Scientist: How does the starting nanobody sit on its target, the YcgL domain-containing protein KDI36_19615 from Gammaproteobacteria?

Target: MSRILCDVYKSSIKADLYIYVNRAEGLDRVPEALLKQFGSPALALTFELHAERRMAREDPAVVMQNLAAHGYHLQLPPADTWHG

Starting design: EVQLVESGGGVVQPGGSLRLSCAASGSIFSAAVMAWYRQAPGKQRELVALITPGGQTLSADSVKGRFTISRVNAKDTVYLQMNSLRPEDTALYYCYMNGKSSSGSYEYWGQGTLVTVSS

Folding the sequences together gives this model.
């Protein structure tokens, strides 16, 4: 059973933008151009990620795949239909 | 060595559309963040849009809703669809590749393609 200690950072410059990383690697695998979109990223959450983890807005299997493949998973803001 | 070759720039009227293309060489395209930057005369280069290997995108507020970045990994190509163009979108547009490997960061820039929006 694969388990990852996952850190979630919040962008200081783009609302509702988060990036998930494996704590063991931190932000080290995030390309600089993407990291610039986070300004001074702030640690917002740490949790244990595994395939059966219930997550409100993300599929844990997809997050685990992205962490394994690229070292990060990007969570984009939900669409805001009341603004058009 | 990776090379980025942009195309699709030109002169267009306000309200018009253009599609920029950037063809890349090498197997590292599919693992890289791809982006478009632009630089107007006398201005600093700015990010226009960025796309992750997995297809997630970010755009500058000034182009949100008008420009769409996309990629086709099988063709090693990234695109910028530009709609509702305005004179302030006039700039040299650069394709950009950025990634990380076990050996460190890498980045590549294209030579740029000129977009002019004028009546």
């Amino acid at each position: 059973m694969s388990r990852i200690l996952c850190d979630v950072y919040k962008s200081s410059i783009k609302a509702d933008l988060y990036i998930y990383v494996n704590r063991a690697e931190g932000l080290d695998r995030v390309p600089e151009a993407l990291l610039k979109q986070f300004g001074s990223p702030a640690l917002a959450l740490t949790f244990e990620l595994h395939a059966e983890r219930r997550m409100a807005r993300e599929d844990p299997a997809v997050v685990m795949q992205n962490l394994a493949a690229h070292g990060y998973h990007l969570q984009l803001p939900p669409a805001d239909t009341w603004h058009g | 060595e990776v090379q980025l070759v942009e195309s699709g720039g030109g002169v267009v009227q306000p309200g018009g559309s253009l599609r920029l293309s950037c063809a890349a060489s090498g197997s590292i395209f599919s693992a890289a963040v791809m982006a478009w930057y632009r630089q107007a005369p006398g201005k600093q280069r700015e990010l226009v849009a960025l796309i992750t290997p997995g297809g997630q995108t970010l755009s500058a507020d000034s182009v949100k809703g008008r420009f769409t970045i996309s990629r086709v990994n099988a063709k090693d190509t990234v695109y910028l669809q530009m709609n509702s163009l305005r004179p302030e979108d006039t700039a040299l547009y650069y394709c950009y590749m950025n990634g990380k490997s076990s050996s460190g960061s890498y980045e590549y820039w294209g030579q740029g393609t000129l977009v002019t929006v004028s009546s």

Colleague: Nothing here is assayed; structures and effects on binding are all model predictions. Numbering is sequential along each chain, not by an antibody scheme.

In the binder's CDR3, Asn98 hydrogen-bonds to the backbone of target Glu32 and Ala33, while Lys100 forms a salt bridge with that glutamate. In CDR2, Leu50 rests on target Ala33 and Leu34, Pro53 on His70, and Leu58 on Leu17 and Gln37. Binder Gln56 hydrogen-bonds to the backbone of target Leu74.

Scientist: What does L50A/Q56F/N98F do to the binder?

Colleague: It scores far below the start, our incumbent. No reliable pose emerges. The phenylalanines cannot make the amides' hydrogen bonds, and alanine offers less packing surface, but the blame cannot be apportioned.

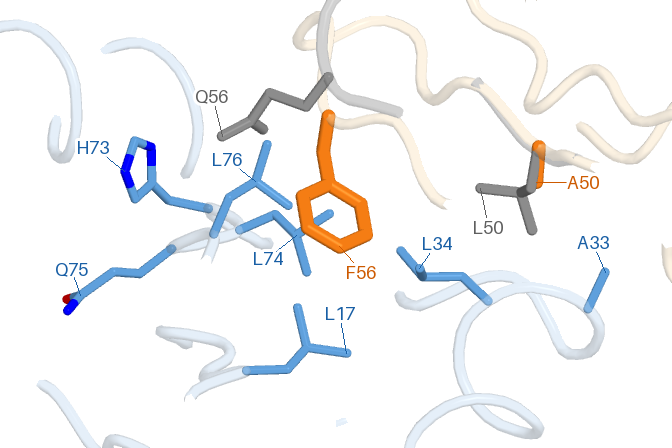
Q56F and L50A overlaid on the earlier pose near target Ala33, Leu34, Leu74 and Leu76, with old side chains gray, new ones orange and target residues blue. The close-ups each come from a single predicted structure, whose polar contacts are dashed; only those that persist from model to model count as bonds in the text.

Scientist: And P53L/S105G?

Colleague: The modelled interface deteriorates. Leu53 still meets target His70, but Gly105 loses serine's faint touch on target Glu32. Binder Thr52 gains packing on target Tyr72, while binder Asn98 leaves target Pro31. Losing proline's rigidity may contribute.

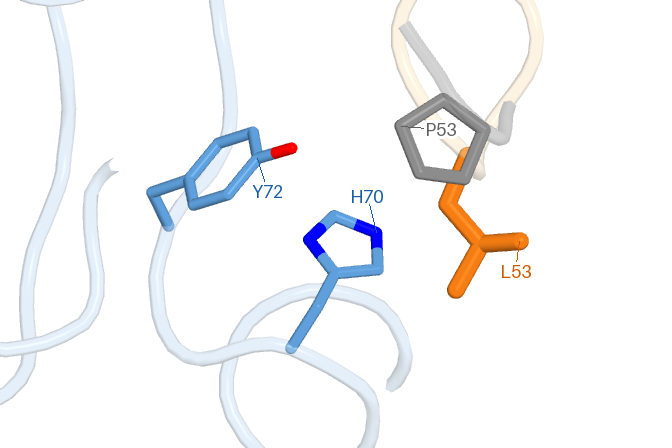
P53L beside target His70 and Tyr72.

Scientist: What about K100R?

Colleague: It underperforms in silico. Arginine keeps lysine's hydrogen bond to the target's Asp28 backbone and its packing on Arg29 and Pro31, but loses Val30 and the Glu32 salt bridge. Keeping a charge does not guarantee keeping its partner.

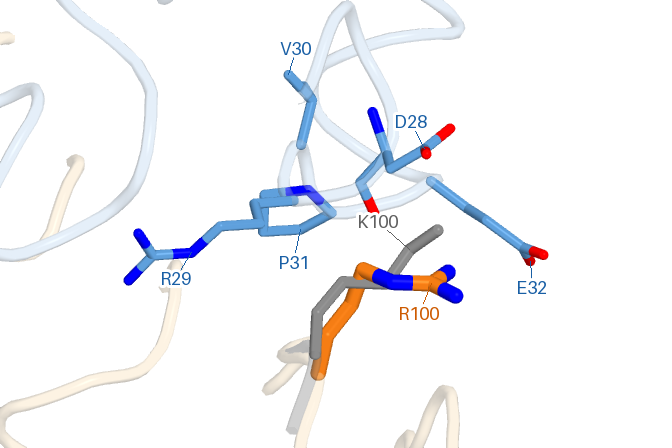
K100R along target Asp28 through Glu32.

Scientist: How does N98Y fare?

Colleague: It scores far below the incumbent. The binder has no dependable placement, suggesting that an aromatic ring cannot fit where the small amide meets the backbone at the start of a target helix.

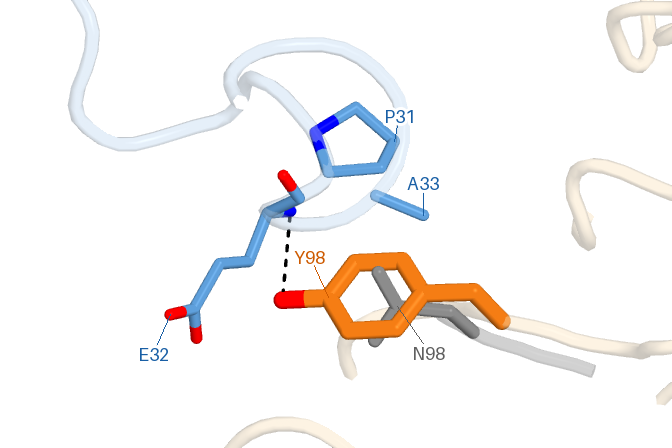
N98Y with target Pro31, Glu32 and Ala33.

Scientist: And T52F/N98D?

Colleague: The modelled interface deteriorates sharply, and the pose is uncertain. Phenylalanine adds bulk where threonine grazes target Leu34, Tyr72 and Leu74, while aspartate would put negative charge near target Glu32. Either could be responsible.

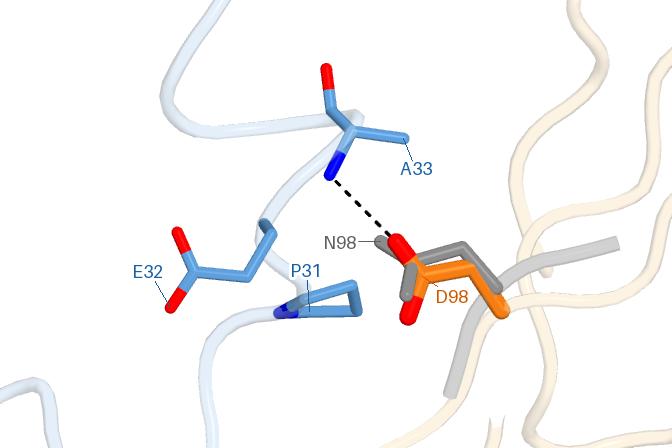
N98D near target Pro31, Glu32 and Ala33.

Scientist: What happens with L50A/T57S/Y96H?

Colleague: That design scores below the incumbent. Ala50 no longer reaches target Ala33 and Leu34, and His96 only brushes the Ala33 that tyrosine lies against. Ser57, like threonine, skims target Leu76. Thinner packing on the helix is the likely cost.

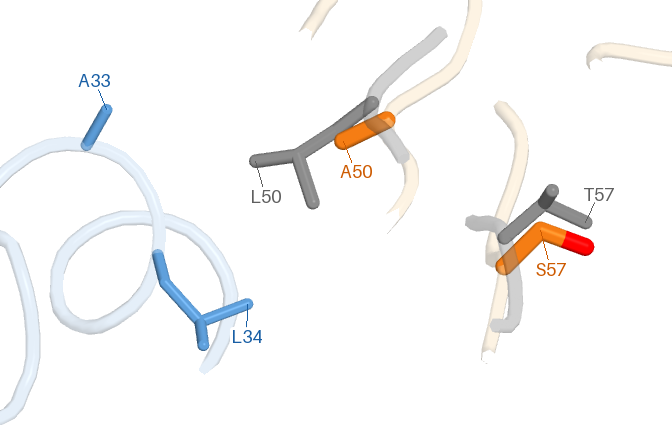
L50A and T57S with target Ala33 and Leu34.

Scientist: What about G54P?

Colleague: The modelled interface improves, making this the incumbent. Glycine has no lasting contact, whereas proline lightly touches target Asn66 and His70. With so little added contact, stiffening of CDR2 may be the benefit.

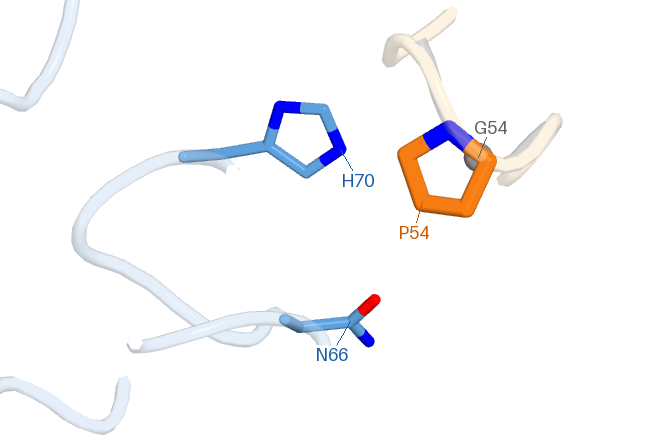
G54P beside target Asn66 and His70.

Scientist: And G99E on that background?

Colleague: It underperforms heavily in silico. Glycine's slight contact with target Pro31 disappears, although binder Lys100 gains a hydrogen bond to the target's Val30 backbone. These contacts hardly explain the drop; perhaps the loop needs glycine's small size or flexibility.

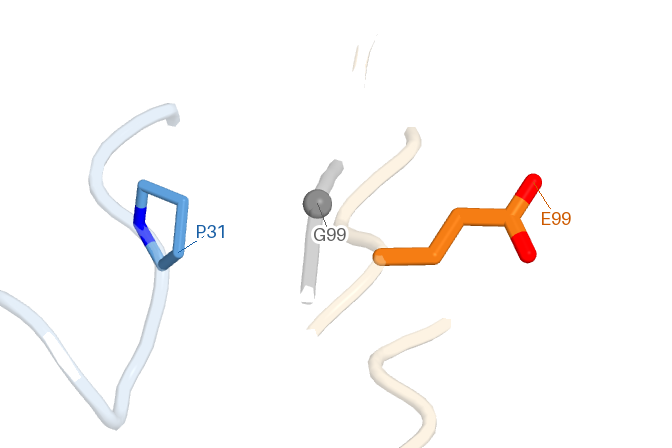
G99E near target Pro31.

Scientist: How does P53N do?

Colleague: It scores below the incumbent. Asparagine stays against target His70 and adds hydrogen bonds to it and Tyr72, so contacts do not account for the result. As with leucine here, losing proline's backbone constraint is a possible cause.

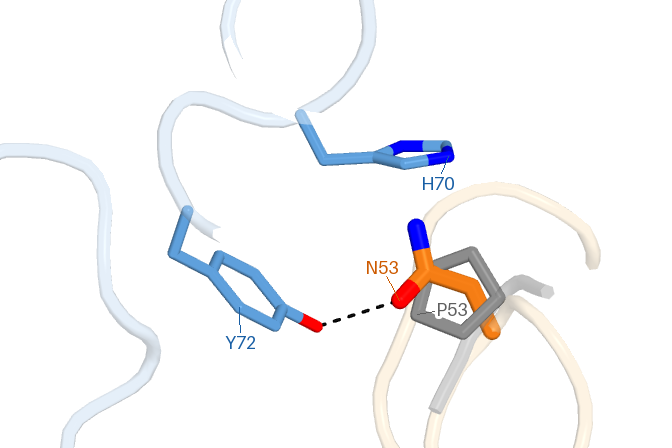
P53N with target His70 and Tyr72.

Scientist: What about G99V/K100G?

Colleague: The modelled interface deteriorates greatly. Neither new residue holds a contact, so lysine's hydrogen bond, packing and salt bridge along target Asp28 through Glu32 all vanish. Replacing binder Gly99 may add its own penalty.

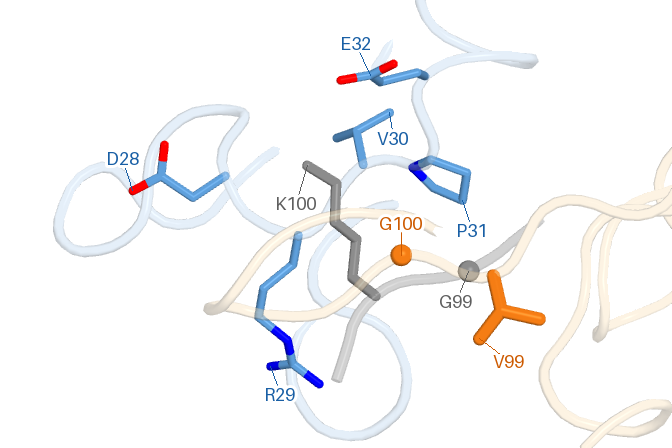
K100G and G99V along target Asp28 through Glu32.

Scientist: And A31L/N98D?

Colleague: It scores far below the incumbent. Binder Leu31 gains a glancing contact with target His70, and Asp98 keeps asparagine's contacts, but binder Lys100 loses its bond to the target's Asp28 backbone. An acid may be unwelcome near target Glu32, though no design isolates N98D.

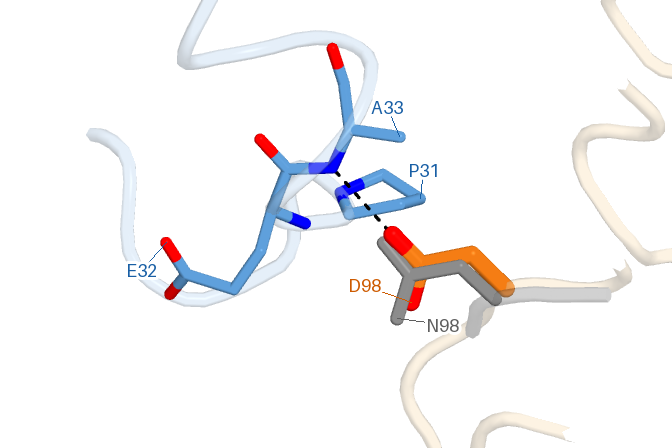
N98D beside target Pro31, Glu32 and Ala33.

Scientist: What does L58W/S59D/K100R do?

Colleague: It outperforms the incumbent in silico and replaces it. Trp58 keeps leucine's contact with target Gln37 but trades Leu17 and Leu76 for the C-terminal Trp82, His83 and Gly84. Where Ser59 only grazes target Lys14, Asp59 pairs backbone to backbone with Trp82 and Gly84. Binder Leu50 and Asp61 also engage this tail, while some packing on target Pro31, Ala33 and Leu34 is lost. Arg100 keeps the salt bridge to target Glu32 this time, but its showing alone suggests the gain comes from CDR2.

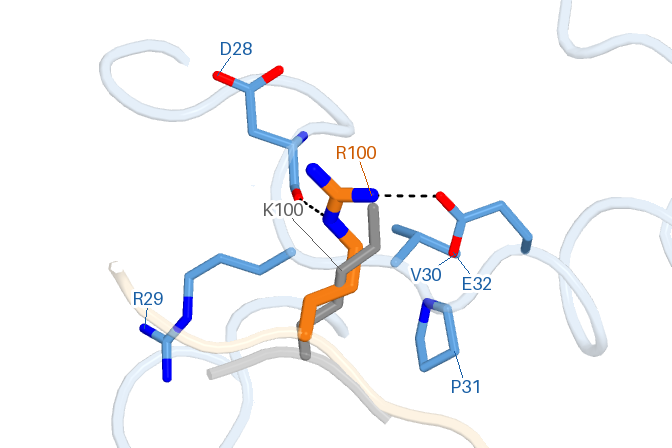
K100R beside target Asp28 through Glu32.

Scientist: From there, what about S101T/S102R?

Colleague: This scores above the incumbent, and both changes carry forward. Neither serine has a stable contact, but Thr101 brushes target Asp28 and Arg102 forms a salt bridge with target Glu25. Binder Lys64 also gains a hydrogen bond to target His83. Charge pairing plausibly helps, though the changes come together.

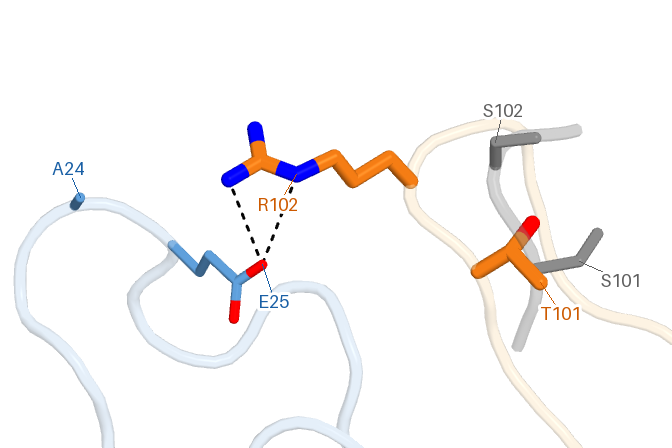
S102R and S101T near target Ala24 and Glu25.

Scientist: And R102K?

Colleague: It scores about level, so the incumbent keeps arginine. Lysine only just reaches target Glu25, without the salt bridge. That bridge therefore seems dispensable, and nearby positive charge may suffice.

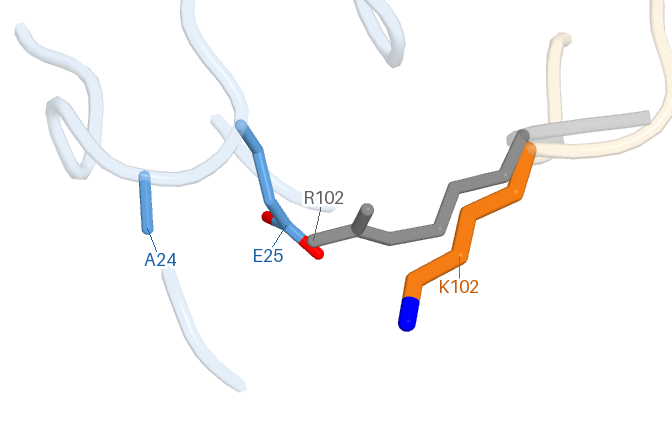
R102K near target Ala24 and Glu25.

Scientist: What happens with W58L?

Colleague: The modelled interface deteriorates steeply. Leucine returns to target Leu17 and Leu76, and some helix packing recovers. However, binder Leu50 loses target Trp82, and binder Asp59 loses its backbone pairing. This isolates the tryptophan, whose broad ring apparently holds the target's tail where neighbouring binder residues can grip it.

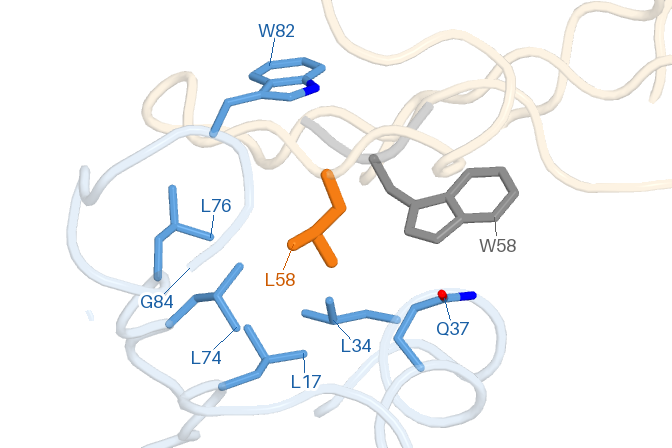
W58L among target Leu17, Gln37, Leu76, Trp82 and Gly84.

Scientist: How about T57L/N98L/R102V?

Colleague: It underperforms by a wide margin in silico, with no trustworthy pose. Leu98 lacks the amide that bonds to the target backbone, and Val102 lacks the charge for target Glu25. Leu57 replaces a threonine that merely skims target Trp82. The other designs make N98L the main suspect.

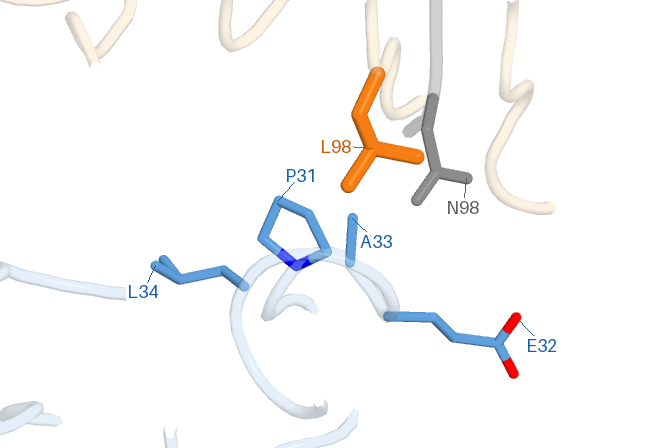
N98L beside target Pro31 through Leu34.

Scientist: And V33F/Q56N/R100G?

Colleague: It scores far below the incumbent and cannot be placed with confidence. Binder Phe33 may crowd target Pro31 and Leu34, where valine fits, and the shorter Asn56 may miss the target's Leu74 backbone. Gly100 has no side chain to pair with target Glu32. Their separate effects are unknown.

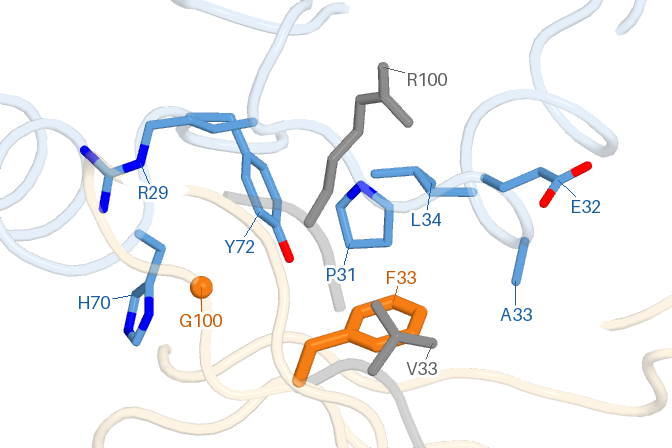
V33F and R100G near target Arg29, Pro31, Glu32 and Leu34.

Scientist: Which design is best overall?

Colleague: The one carrying G54P/L58W/S59D/K100R/S101T/S102R, which scores far above the start and has a confidently predicted interface.

Final design: EVQLVESGGGVVQPGGSLRLSCAASGSIFSAAVMAWYRQAPGKQRELVALITPPGQTWDADSVKGRFTISRVNAKDTVYLQMNSLRPEDTALYYCYMNGRTRSGSYEYWGQGTLVTVSS

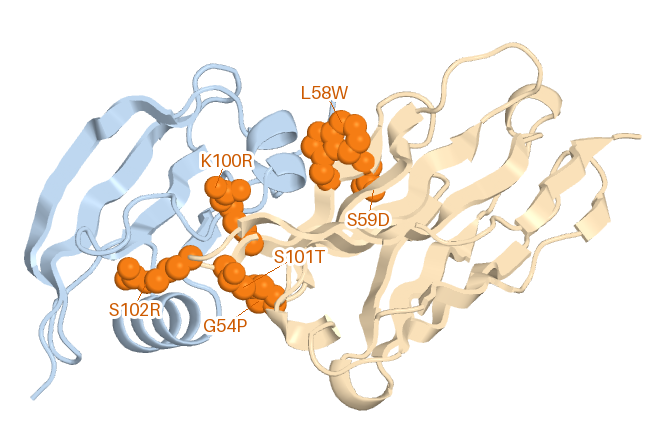
The final complex, with the target pale blue, the binder pale orange and side chains that differ from the start as orange spheres.

Scientist: So what does this target want from a binder?

Colleague: In CDR3, the predictions favor a small neutral amide, Asn98, against the backbone of target Glu32 and Ala33, then Gly99 and a long positive side chain at 100 reaching Glu32. Either arginine or lysine suits binder position 102, near target Glu25.

In CDR2, they favor Trp58 against the target's tail, with backbone pairing through position 59, and prolines at 53 and 54 beside target His70. Binder Val33 and Leu50 supply hydrophobic packing and Gln56 a bond to the target backbone, though their support comes only from combined changes.

The predictions argue against a bulky ring, and probably an acid, at binder position 98, and against replacing Gly99 or Pro53, shrinking Trp58 to leucine or stripping the side chain from position 100.